The binder covers a face of the sulfur carrier protein ThiS from Methanobrevibacter where β-strands expose valine and isoleucine side chains. The surrounding loops add more nonpolar surface, along with serines and several glutamates. The binder itself is a helical minibinder of 87 residues.

Target sequence: MSFTLIFENKKEDRELEGEITILDVLNELDVSIESTVVKNNGEIVEEETIIQDGDELQVIQIVYGG

Starting binder sequence: SLEEEEEEEEEDVEGMTEEQIEARVRRIARRFIKRRKDEYSDEEIIEILKKAVRKILKRAYPGNPEMIEKLYEKFSKIVKEIHRELN

Computed backbone of the complex, before any changes:
């Protein structure tokens, strides 16, 4: 099982082992949760969403600093 | 100090006035649009920024859904204005 990760203008396939949430992936990427917006299969979703086989996850970082 | 450039001030909205939060929203919107507009459609840009606004408001006004919705409507209009201004 796998999902596609789009992050920093790069697209890669990731193995999906067990039940993994989008939040788990964001923590692995070491991004600020509060400054990140996620789209899953083209829809903006909450980070607690469980990733399904074949999902396309897009991680979008918002820079808040001045 | 040399480390102040590493500060995460955008995550620390505690105690900010509405005007200070608005200023932050405007800066975030301008920066995102200028840096990322070629990566997303116009509709996507506005949708992404509105989500970011909601995240900011939930941190600034925890437990106050009426204030969050009021300011979300106001700042969503500001996001659209800035997007129009820069495009």
């Amino acid at each position: 099982m796998s999902f596609t990760l789009i992050f920093e203008n790069k697209k890669e396939d990731r193995e999906l082992e067990g039940e993994i949430t989008i939040l788990d992936v964001l923590n692995e990427l070491d991004v600020s949760i509060e400054s990140t917006v996620v789209k899953n299969n083209g829809e903006i979703v909450e980070e607690e969403t469980i990733i399904q086989d074949g999902d396309e996850l897009q991680v979008i970082q918002i820079v808040y600093g001045g | 100090s040399l480390e102040e450039e590493e500060e995460e001030e955008e995550e620390d909205v505690e105690g900010m006035t509405e005007e200070q939060i608005e200023a932050r929203v405007r800066r975030i919107a301008r920066r995102f649009i200028k840096r990322r507009k070629d990566e997303y459609s116009d509709e996507e840009i506005i949708e992404i920024l509105k989500k970011a606004v909601r995240k900011i408001l939930k941190r600034a006004y925890p437990g106050n859904p009426e204030m969050i919705e009021k300011l979300y409507e106001k700042f969503s209009k500001i996001v659209k204005e800035i997007h129009r201004e820069l495009n």

All structures and binding outcomes here are computed predictions, and none comes from an experiment.

At the start, binder Phe32, Tyr40 and Ile48 cover a nonpolar patch formed by target Val37, Ile60 and Ile62. Around it, binder Arg36 and Lys55 hydrogen-bond to the target backbone, while Glu44, Lys51 and Lys55 form salt bridges. Each design is made from, and compared with, the best sequence so far, called the parent sequence. Residues belong to the binder unless marked as the target's.

## Design 1: positions 31 and 51

Carrying Arg31→Tyr/Lys51→Phe, the binder is predicted to bind more strongly than the starting sequence. On helix 3, Lys51 lies against target Val37 and Ile44 and forms a salt bridge with target Glu46. Phenylalanine gives up the charge pairing but touches all three, and its ring plausibly suits the two nonpolar side chains better. On helix 2, Tyr31 takes over the arginine's contact with target Val63, while Ile28 shifts from target Tyr64 to target Ile62. Either replacement could account for the gain, and both are carried forward.

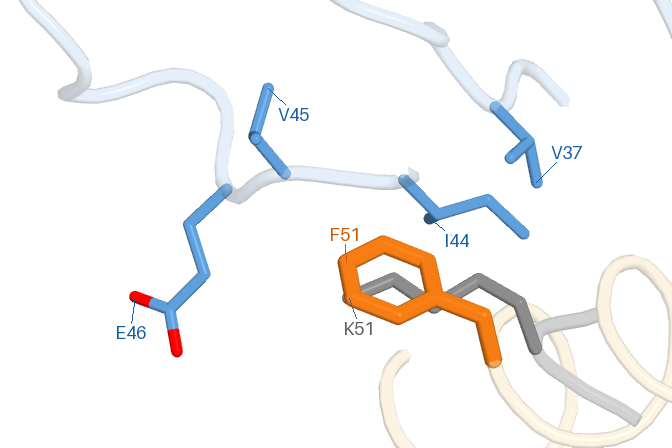
Lys51→Phe beside target Val37, Ile44 and Glu46, with the old side chain in gray, the new one in orange and target residues in blue. Dashes in these pictures mark polar contacts in a single prediction; the description keeps to bonds found in a majority of the models.

## Design 2: positions 10, 52, 54 and 58

Given Glu10→Ile/Ala52→Leu/Arg54→Leu/Lys58→Arg, the design is expected to surpass the parent sequence in binding. Glu10 on helix 1 and Ala52 on helix 3 hardly reach the target. Ile10 and Leu52 both meet target Ile62, and Ile10 also rests on target Glu34 and Ser35, suggesting a better-filled interface.

Arg58 preserves the salt bridge to target Glu46, and position 54 makes no lasting contact in either form. Elsewhere on helix 1, Glu3 and Glu6 now touch target Val63 and Glu7 meets target Ser32, while Ile28 on helix 2 eases away from target Ile62. All four replacements are kept, with their separate contributions unknown.

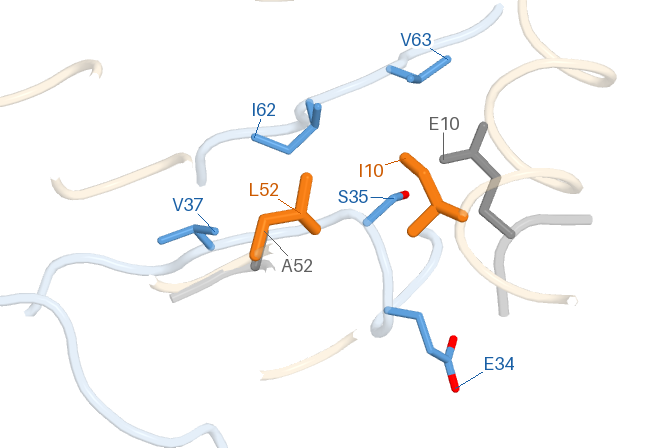
Glu10→Ile/Ala52→Leu with target Glu34, Ser35, Val37, Ile62 and Val63.

## Design 3: positions 6 and 28

When binding is modelled for Glu6→Met/Ile28→Phe, the result is a large loss relative to the parent sequence. In the parent, Glu6 rests on target Val63 and Ile28 only grazes target Ile62. The variant cannot be placed reliably on the target, so its contacts are unknown. A ring at position 28 might crowd the neighbouring packing, but the methionine could also be responsible.

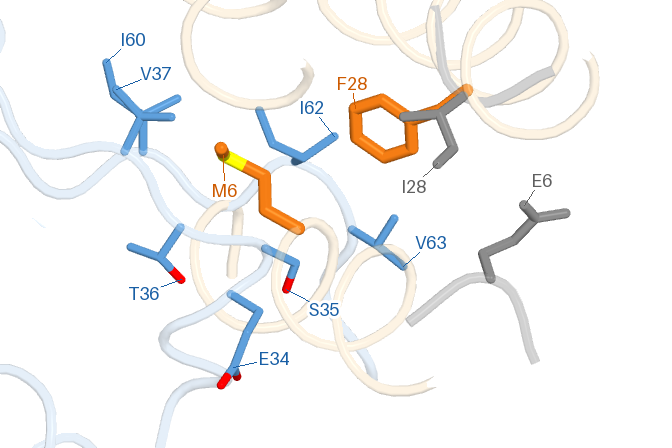
Glu6→Met/Ile28→Phe, laid onto the parent's pose, near target Glu34, Ile60, Ile62 and Val63.

## Design 4: positions 11 and 46

For Glu11→Leu/Ile46→Val, predicted binding is much lower. Glu11 hydrogen-bonds to target Ser32 but sits near the like charge of target Glu34. Leucine removes both the repulsion and the hydrogen bond and lies against that glutamate, while Ile10 loses contact with target Ile62. Position 46 has no persistent target contact, so any effect there may act through the binder's own packing. These modest changes do not readily explain so large a drop.

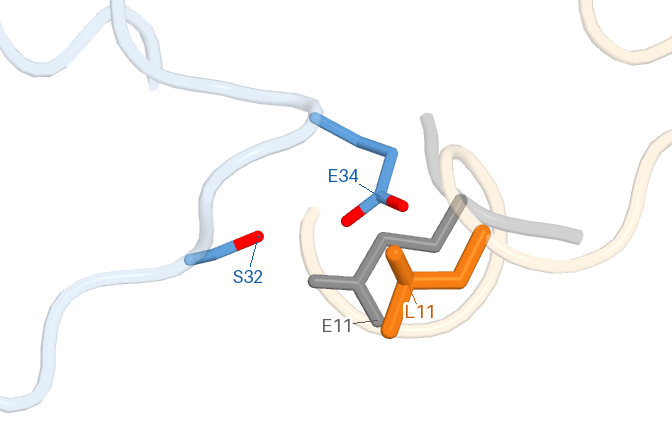
Glu11→Leu beside target Ser32 and Glu34.

## Design 5: positions 7 and 51

Carrying Glu7→Ala/Phe51→Tyr, the binder is predicted to be weaker than the parent sequence. Alanine cannot make the hydrogen bond that Glu7 offers target Ser32. Tyr51 still covers target Val37 and Ile44 but no longer touches target Glu46, and Ile10 again parts from target Ile62. The cost may come from a looser helix 1, from a hydroxyl added beside nonpolar surface, or from both.

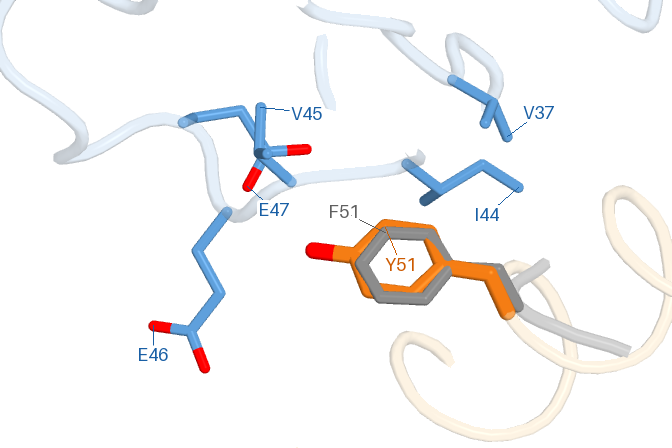
Phe51→Tyr with target Val37, Ile44, Glu46 and Glu47.

## Design 6: positions 3 and 11

Given Glu3→Ala/Glu11→Lys, the design is expected to roughly equal the parent sequence in binding. Glu3 lies against target Val63 and Tyr64, whereas alanine only skims the target's tail. Lys11 gives up the hydrogen bond to target Ser32 and settles against target Glu34, putting an opposite charge where a like one was. Glu7 trades its packing against target Ser32 for a hydrogen bond to target Ser35. A gain and a loss may be cancelling, and the parent sequence stays unchanged.

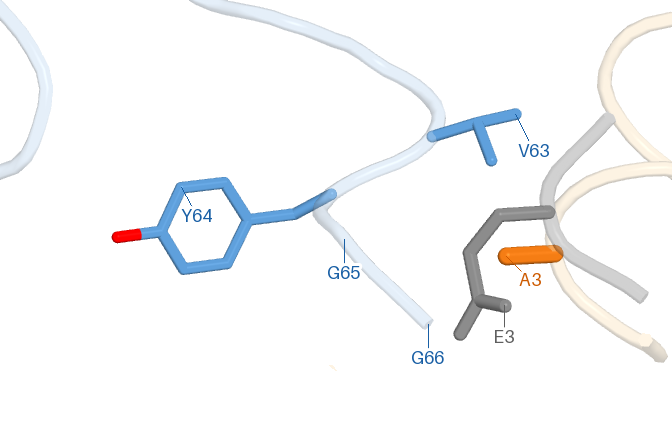
Glu3→Ala beside target Val63, Tyr64, Gly65 and Gly66.

## Design 7: positions 48 and 52

Modelling the binding of Ile48→Trp/Leu52→Lys gives a heavy loss relative to the parent sequence. Both positions face the central nonpolar patch, Ile48 at target Val37 and Ile60, and Leu52 at target Ile62. No dependable bound arrangement emerges for the variant. Tryptophan may be too bulky for this space, and burying lysine would strip water from a charge without supplying a partner.

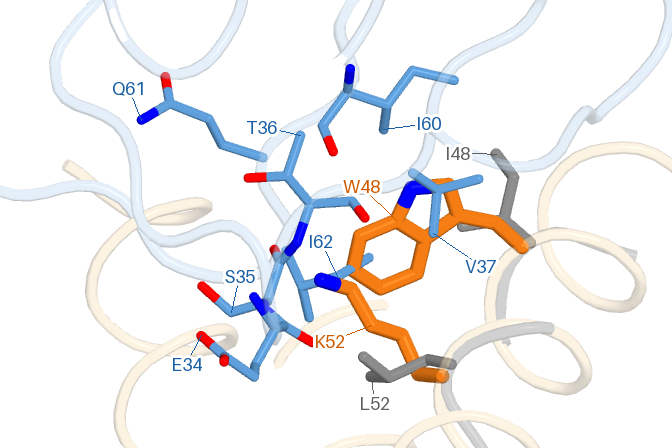
Ile48→Trp/Leu52→Lys, laid onto the parent's pose, with target Val37, Ile60 and Ile62.

## Design 8: positions 11, 47, 52 and 58

For Glu11→Lys/Glu47→Tyr/Leu52→Ile/Arg58→Asn, computed binding is far lower. In the parent, Glu11 bonds to target Ser32, Glu47 touches target Ile44, Leu52 meets target Ile62 and Arg58 pairs with target Glu46. The variant's placement is too uncertain to read new contacts. Asparagine cannot form a salt bridge, and β-branched isoleucine may fit differently from leucine, but no single replacement can be blamed.

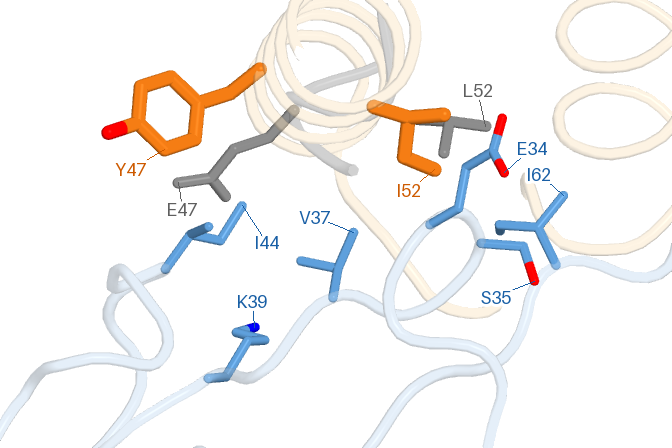
Leu52→Ile/Glu47→Tyr with target Val37, Lys39, Ile44 and Ile62.

## Design 9: positions 36 and 47

Carrying Arg36→Glu/Glu47→Asp, the binder is predicted to be much weaker than the parent sequence. Arg36 reaches from helix 2 to hydrogen-bond with the backbone of target Gln61. Glutamate, shorter and unable to donate such a bond, holds no contact, and Asp47 scarcely reaches target Ile44. Helix 1 also loses packing against target Val63 and Ser32, which suggests that the disturbance spreads beyond the replaced residues.

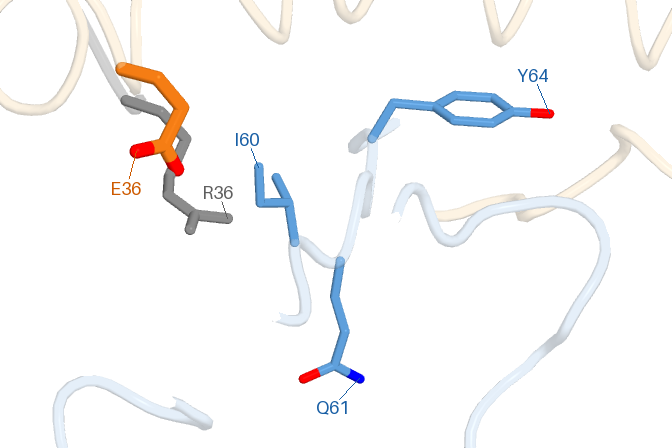
Arg36→Glu near target Ile60, Gln61 and Tyr64.

## Design 10: positions 11, 78 and 82

Given Glu11→Lys/Ile78→Val/Ile82→Thr, the design is expected to bind better than the parent sequence. As in design 6, position 11 exchanges its hydrogen bond to target Ser32 for contact with target Glu34, and Glu7 gains a hydrogen bond to target Ser35. This time Glu3 is retained. Relief of charge repulsion is a reasonable explanation, although the two helix 4 replacements, which make no regular target contact, may contribute indirectly. All three enter the parent sequence.

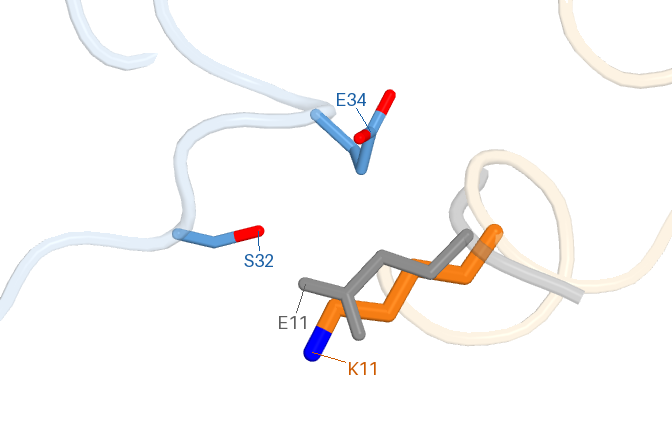
Glu11→Lys beside target Ser32 and Glu34.

## Design 11: positions 6 and 21

When binding is computed for Glu6→Ile/Ile21→Leu, the result is a gain over the parent sequence. Position 6 touches target Val63 before and after, but isoleucine offers the valine a wholly nonpolar partner, which is probably a better match. Position 21 on helix 2 stays out of the interface, though an indirect effect cannot be excluded. Lys55 stops packing against target Glu34 while keeping its polar bonds. Both replacements are carried forward.

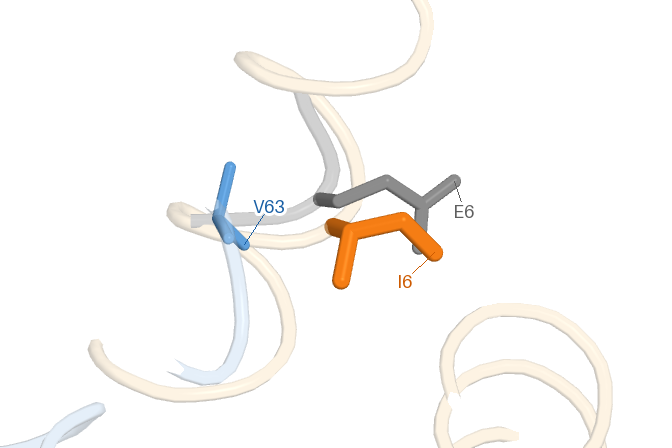
Glu6→Ile beside target Val63.

## Design 12: positions 55 and 59

For Lys55→Asn/Arg59→Asn, predicted binding is sharply lower. Lys55 hydrogen-bonds to the backbone of target Ile33 and Thr36 and forms a salt bridge with target Glu47, while Arg59 lies against target Glu34. Neither asparagine maintains any contact. This acidic region appears to call for long, positively charged side chains, and asparagine has neither the reach nor the charge.

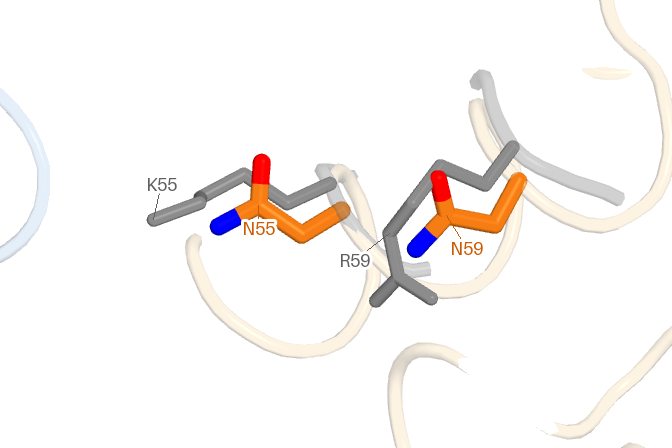
Lys55→Asn/Arg59→Asn, with the parent binder laid onto the new pose and no target residue near enough to draw.

## Design 13: positions 3, 11, 32 and 44

Carrying Glu3→Gln/Lys11→Tyr/Phe32→Ser/Glu44→Ile, the binder is expected to be far weaker than the parent sequence. Its position on the target is unresolved, so only the old contacts offer clues. Serine removes the ring that covers target Ile60 and Ile62, and isoleucine cannot form a salt bridge with target Lys39. Either could be costly, as could altering the partners of target Val63 and Glu34 at positions 3 and 11.

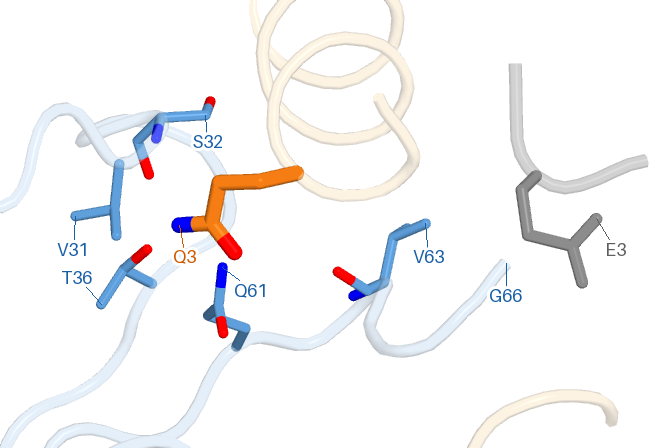
Glu3→Gln, laid onto the parent's pose, with target Ser32, Gln61 and Val63.

## Design 14: positions 3, 7, 31 and 51

Given Glu3→Lys/Glu7→Ala/Tyr31→Val/Phe51→Thr, the design is expected to fall far short of the parent sequence. Lys3 still touches target Val63, but the other three side chains shrink. Ala7 loses the hydrogen bonds to target Ser32 and Ser35, Val31 hardly reaches target Val63, and Thr51 keeps target Val37 and Ile44 but loses target Glu46. Ile10 also leaves target Ile62. A new salt bridge from Arg59 to target Glu34 apparently cannot offset the thinner interface.

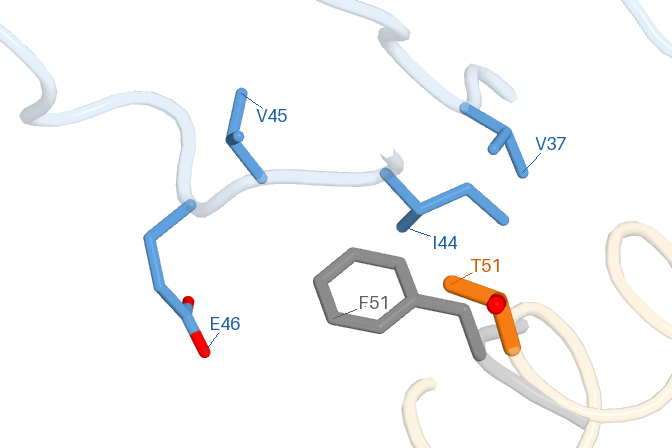
Phe51→Thr with target Val37, Ile44 and Glu46.

## Design 15: positions 7 and 48

Modelled binding for Glu7→Asp/Ile48→Lys shows a large loss relative to the parent sequence. No trustworthy complex is obtained. Aspartate may be too short for the bonds that Glu7 makes to target Ser32 and Ser35, and lysine would put a charge against target Val37 and Ile60. Together with design 7, this suggests that position 48 suits a medium-sized nonpolar residue, although neither design changes it alone.

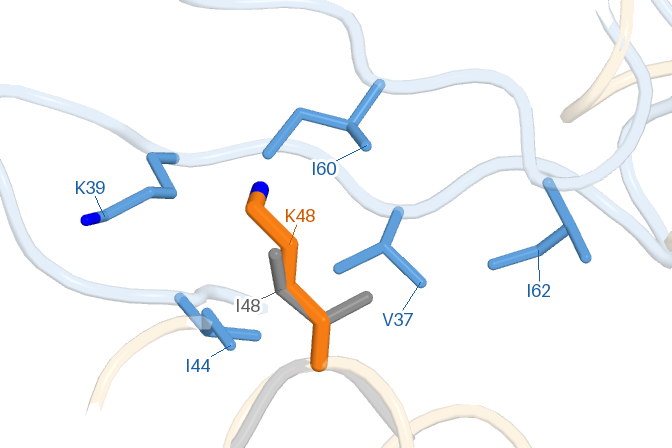
Ile48→Lys, laid onto the parent's pose, with target Val37, Lys39 and Ile60.

## Design 16: positions 3 and 39

For Glu3→Gly/Glu39→Met, computed binding is much lower. Glycine gives up the contact of Glu3 with target Val63 and only brushes target Tyr64. On helix 2, Glu39 just grazes target Asn9, whereas Met39 reaches target Val63. Glycine may fray the start of helix 1, but the contacts alone do not account for the size of the loss.

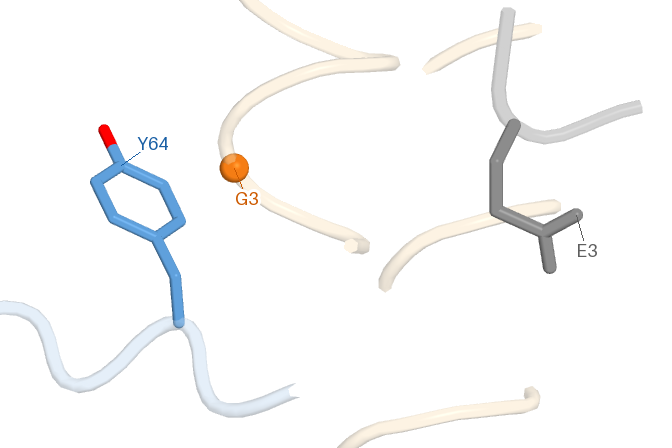
Glu3→Gly near target Tyr64, with the parent binder laid onto the new pose.

## Design 17: positions 10 and 47

Carrying Ile10→Val/Glu47→Lys, the binder is predicted to bind far more weakly than the parent sequence. Ile10 spans target Glu34, Ser35 and Ile62, while Glu47 makes only glancing contact with target Ile44 in this parent. The variant has no well-defined placement, so explanations are tentative: valine may underfill the space, and Lys47 may repel target Lys39.

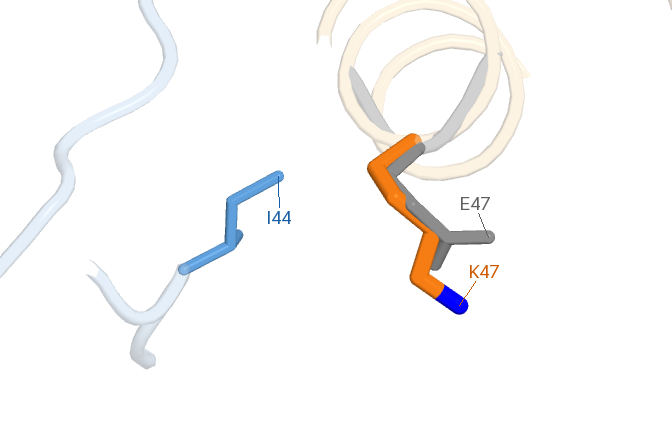
Glu47→Lys, laid onto the parent's pose, beside target Ile44.

## Design 18: positions 3 and 51

Given Glu3→Asp/Phe51→Leu, the design is expected to fall well below the parent sequence in binding. Asp3 retains the contact with target Val63, and Glu47 gains a salt bridge to target Lys39. Leu51 covers target Val37 and Ile44 but, like tyrosine and threonine before it, misses target Glu46. The pattern hints that phenylalanine's particular shape matters, though each of those replacements comes with others.

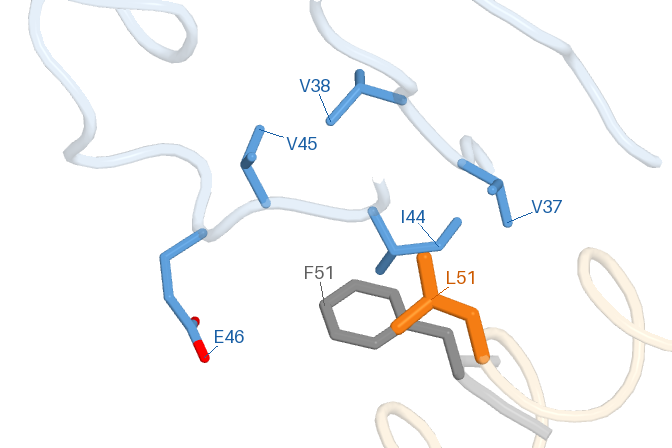
Phe51→Leu with target Val37, Ile44 and Glu46.

## What ThiS wants from a binder

Design 11 is the best overall, with a confidently modelled interface and much stronger predicted binding than the start. It carries Arg31→Tyr/Lys51→Phe, Glu10→Ile/Ala52→Leu/Arg54→Leu/Lys58→Arg, Glu11→Lys/Ile78→Val/Ile82→Thr and Glu6→Ile/Ile21→Leu.

Final binder sequence: SLEEEIEEEIKDVEGMTEEQLEARVRRIARYFIKRRKDEYSDEEIIEILKFLVLKILRRAYPGNPEMIEKLYEKFSKVVKETHRELN

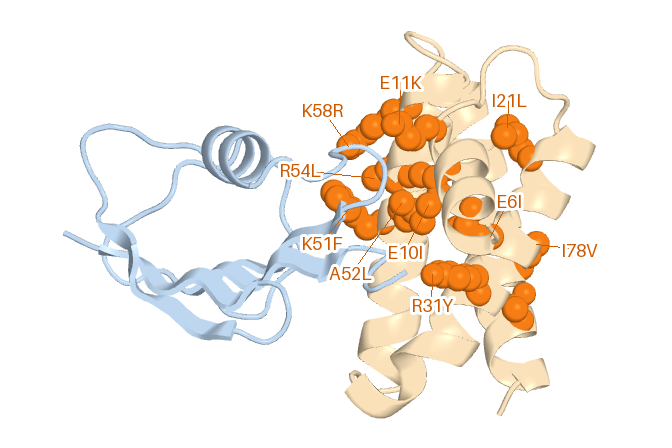
The final complex, with the target in pale blue, the binder in pale orange and side chains that differ from the start as orange spheres.

The predictions favor a closely fitted nonpolar centre, with Ile10, Phe32, Tyr40, Ile48 and Leu52 over target Val37, Ile60 and Ile62. Phe51 extends this cover to target Ile44, and Ile6 and Tyr31 join Glu3 around target Val63.

At the rim they favor long polar side chains: Lys11, Lys55, Arg58 and Arg59 facing the target's glutamates, Arg36 reaching the backbone of target Gln61, Glu44 pairing with target Lys39, and Glu7 bonding to target Ser32 and Ser35. Because replacements come in groups, each preference remains an inference. Taken together, the predictions argue against adding charge or excess bulk to the centre, shrinking the aromatic contacts, and shortening or reversing the charge of the rim residues that bond to the target.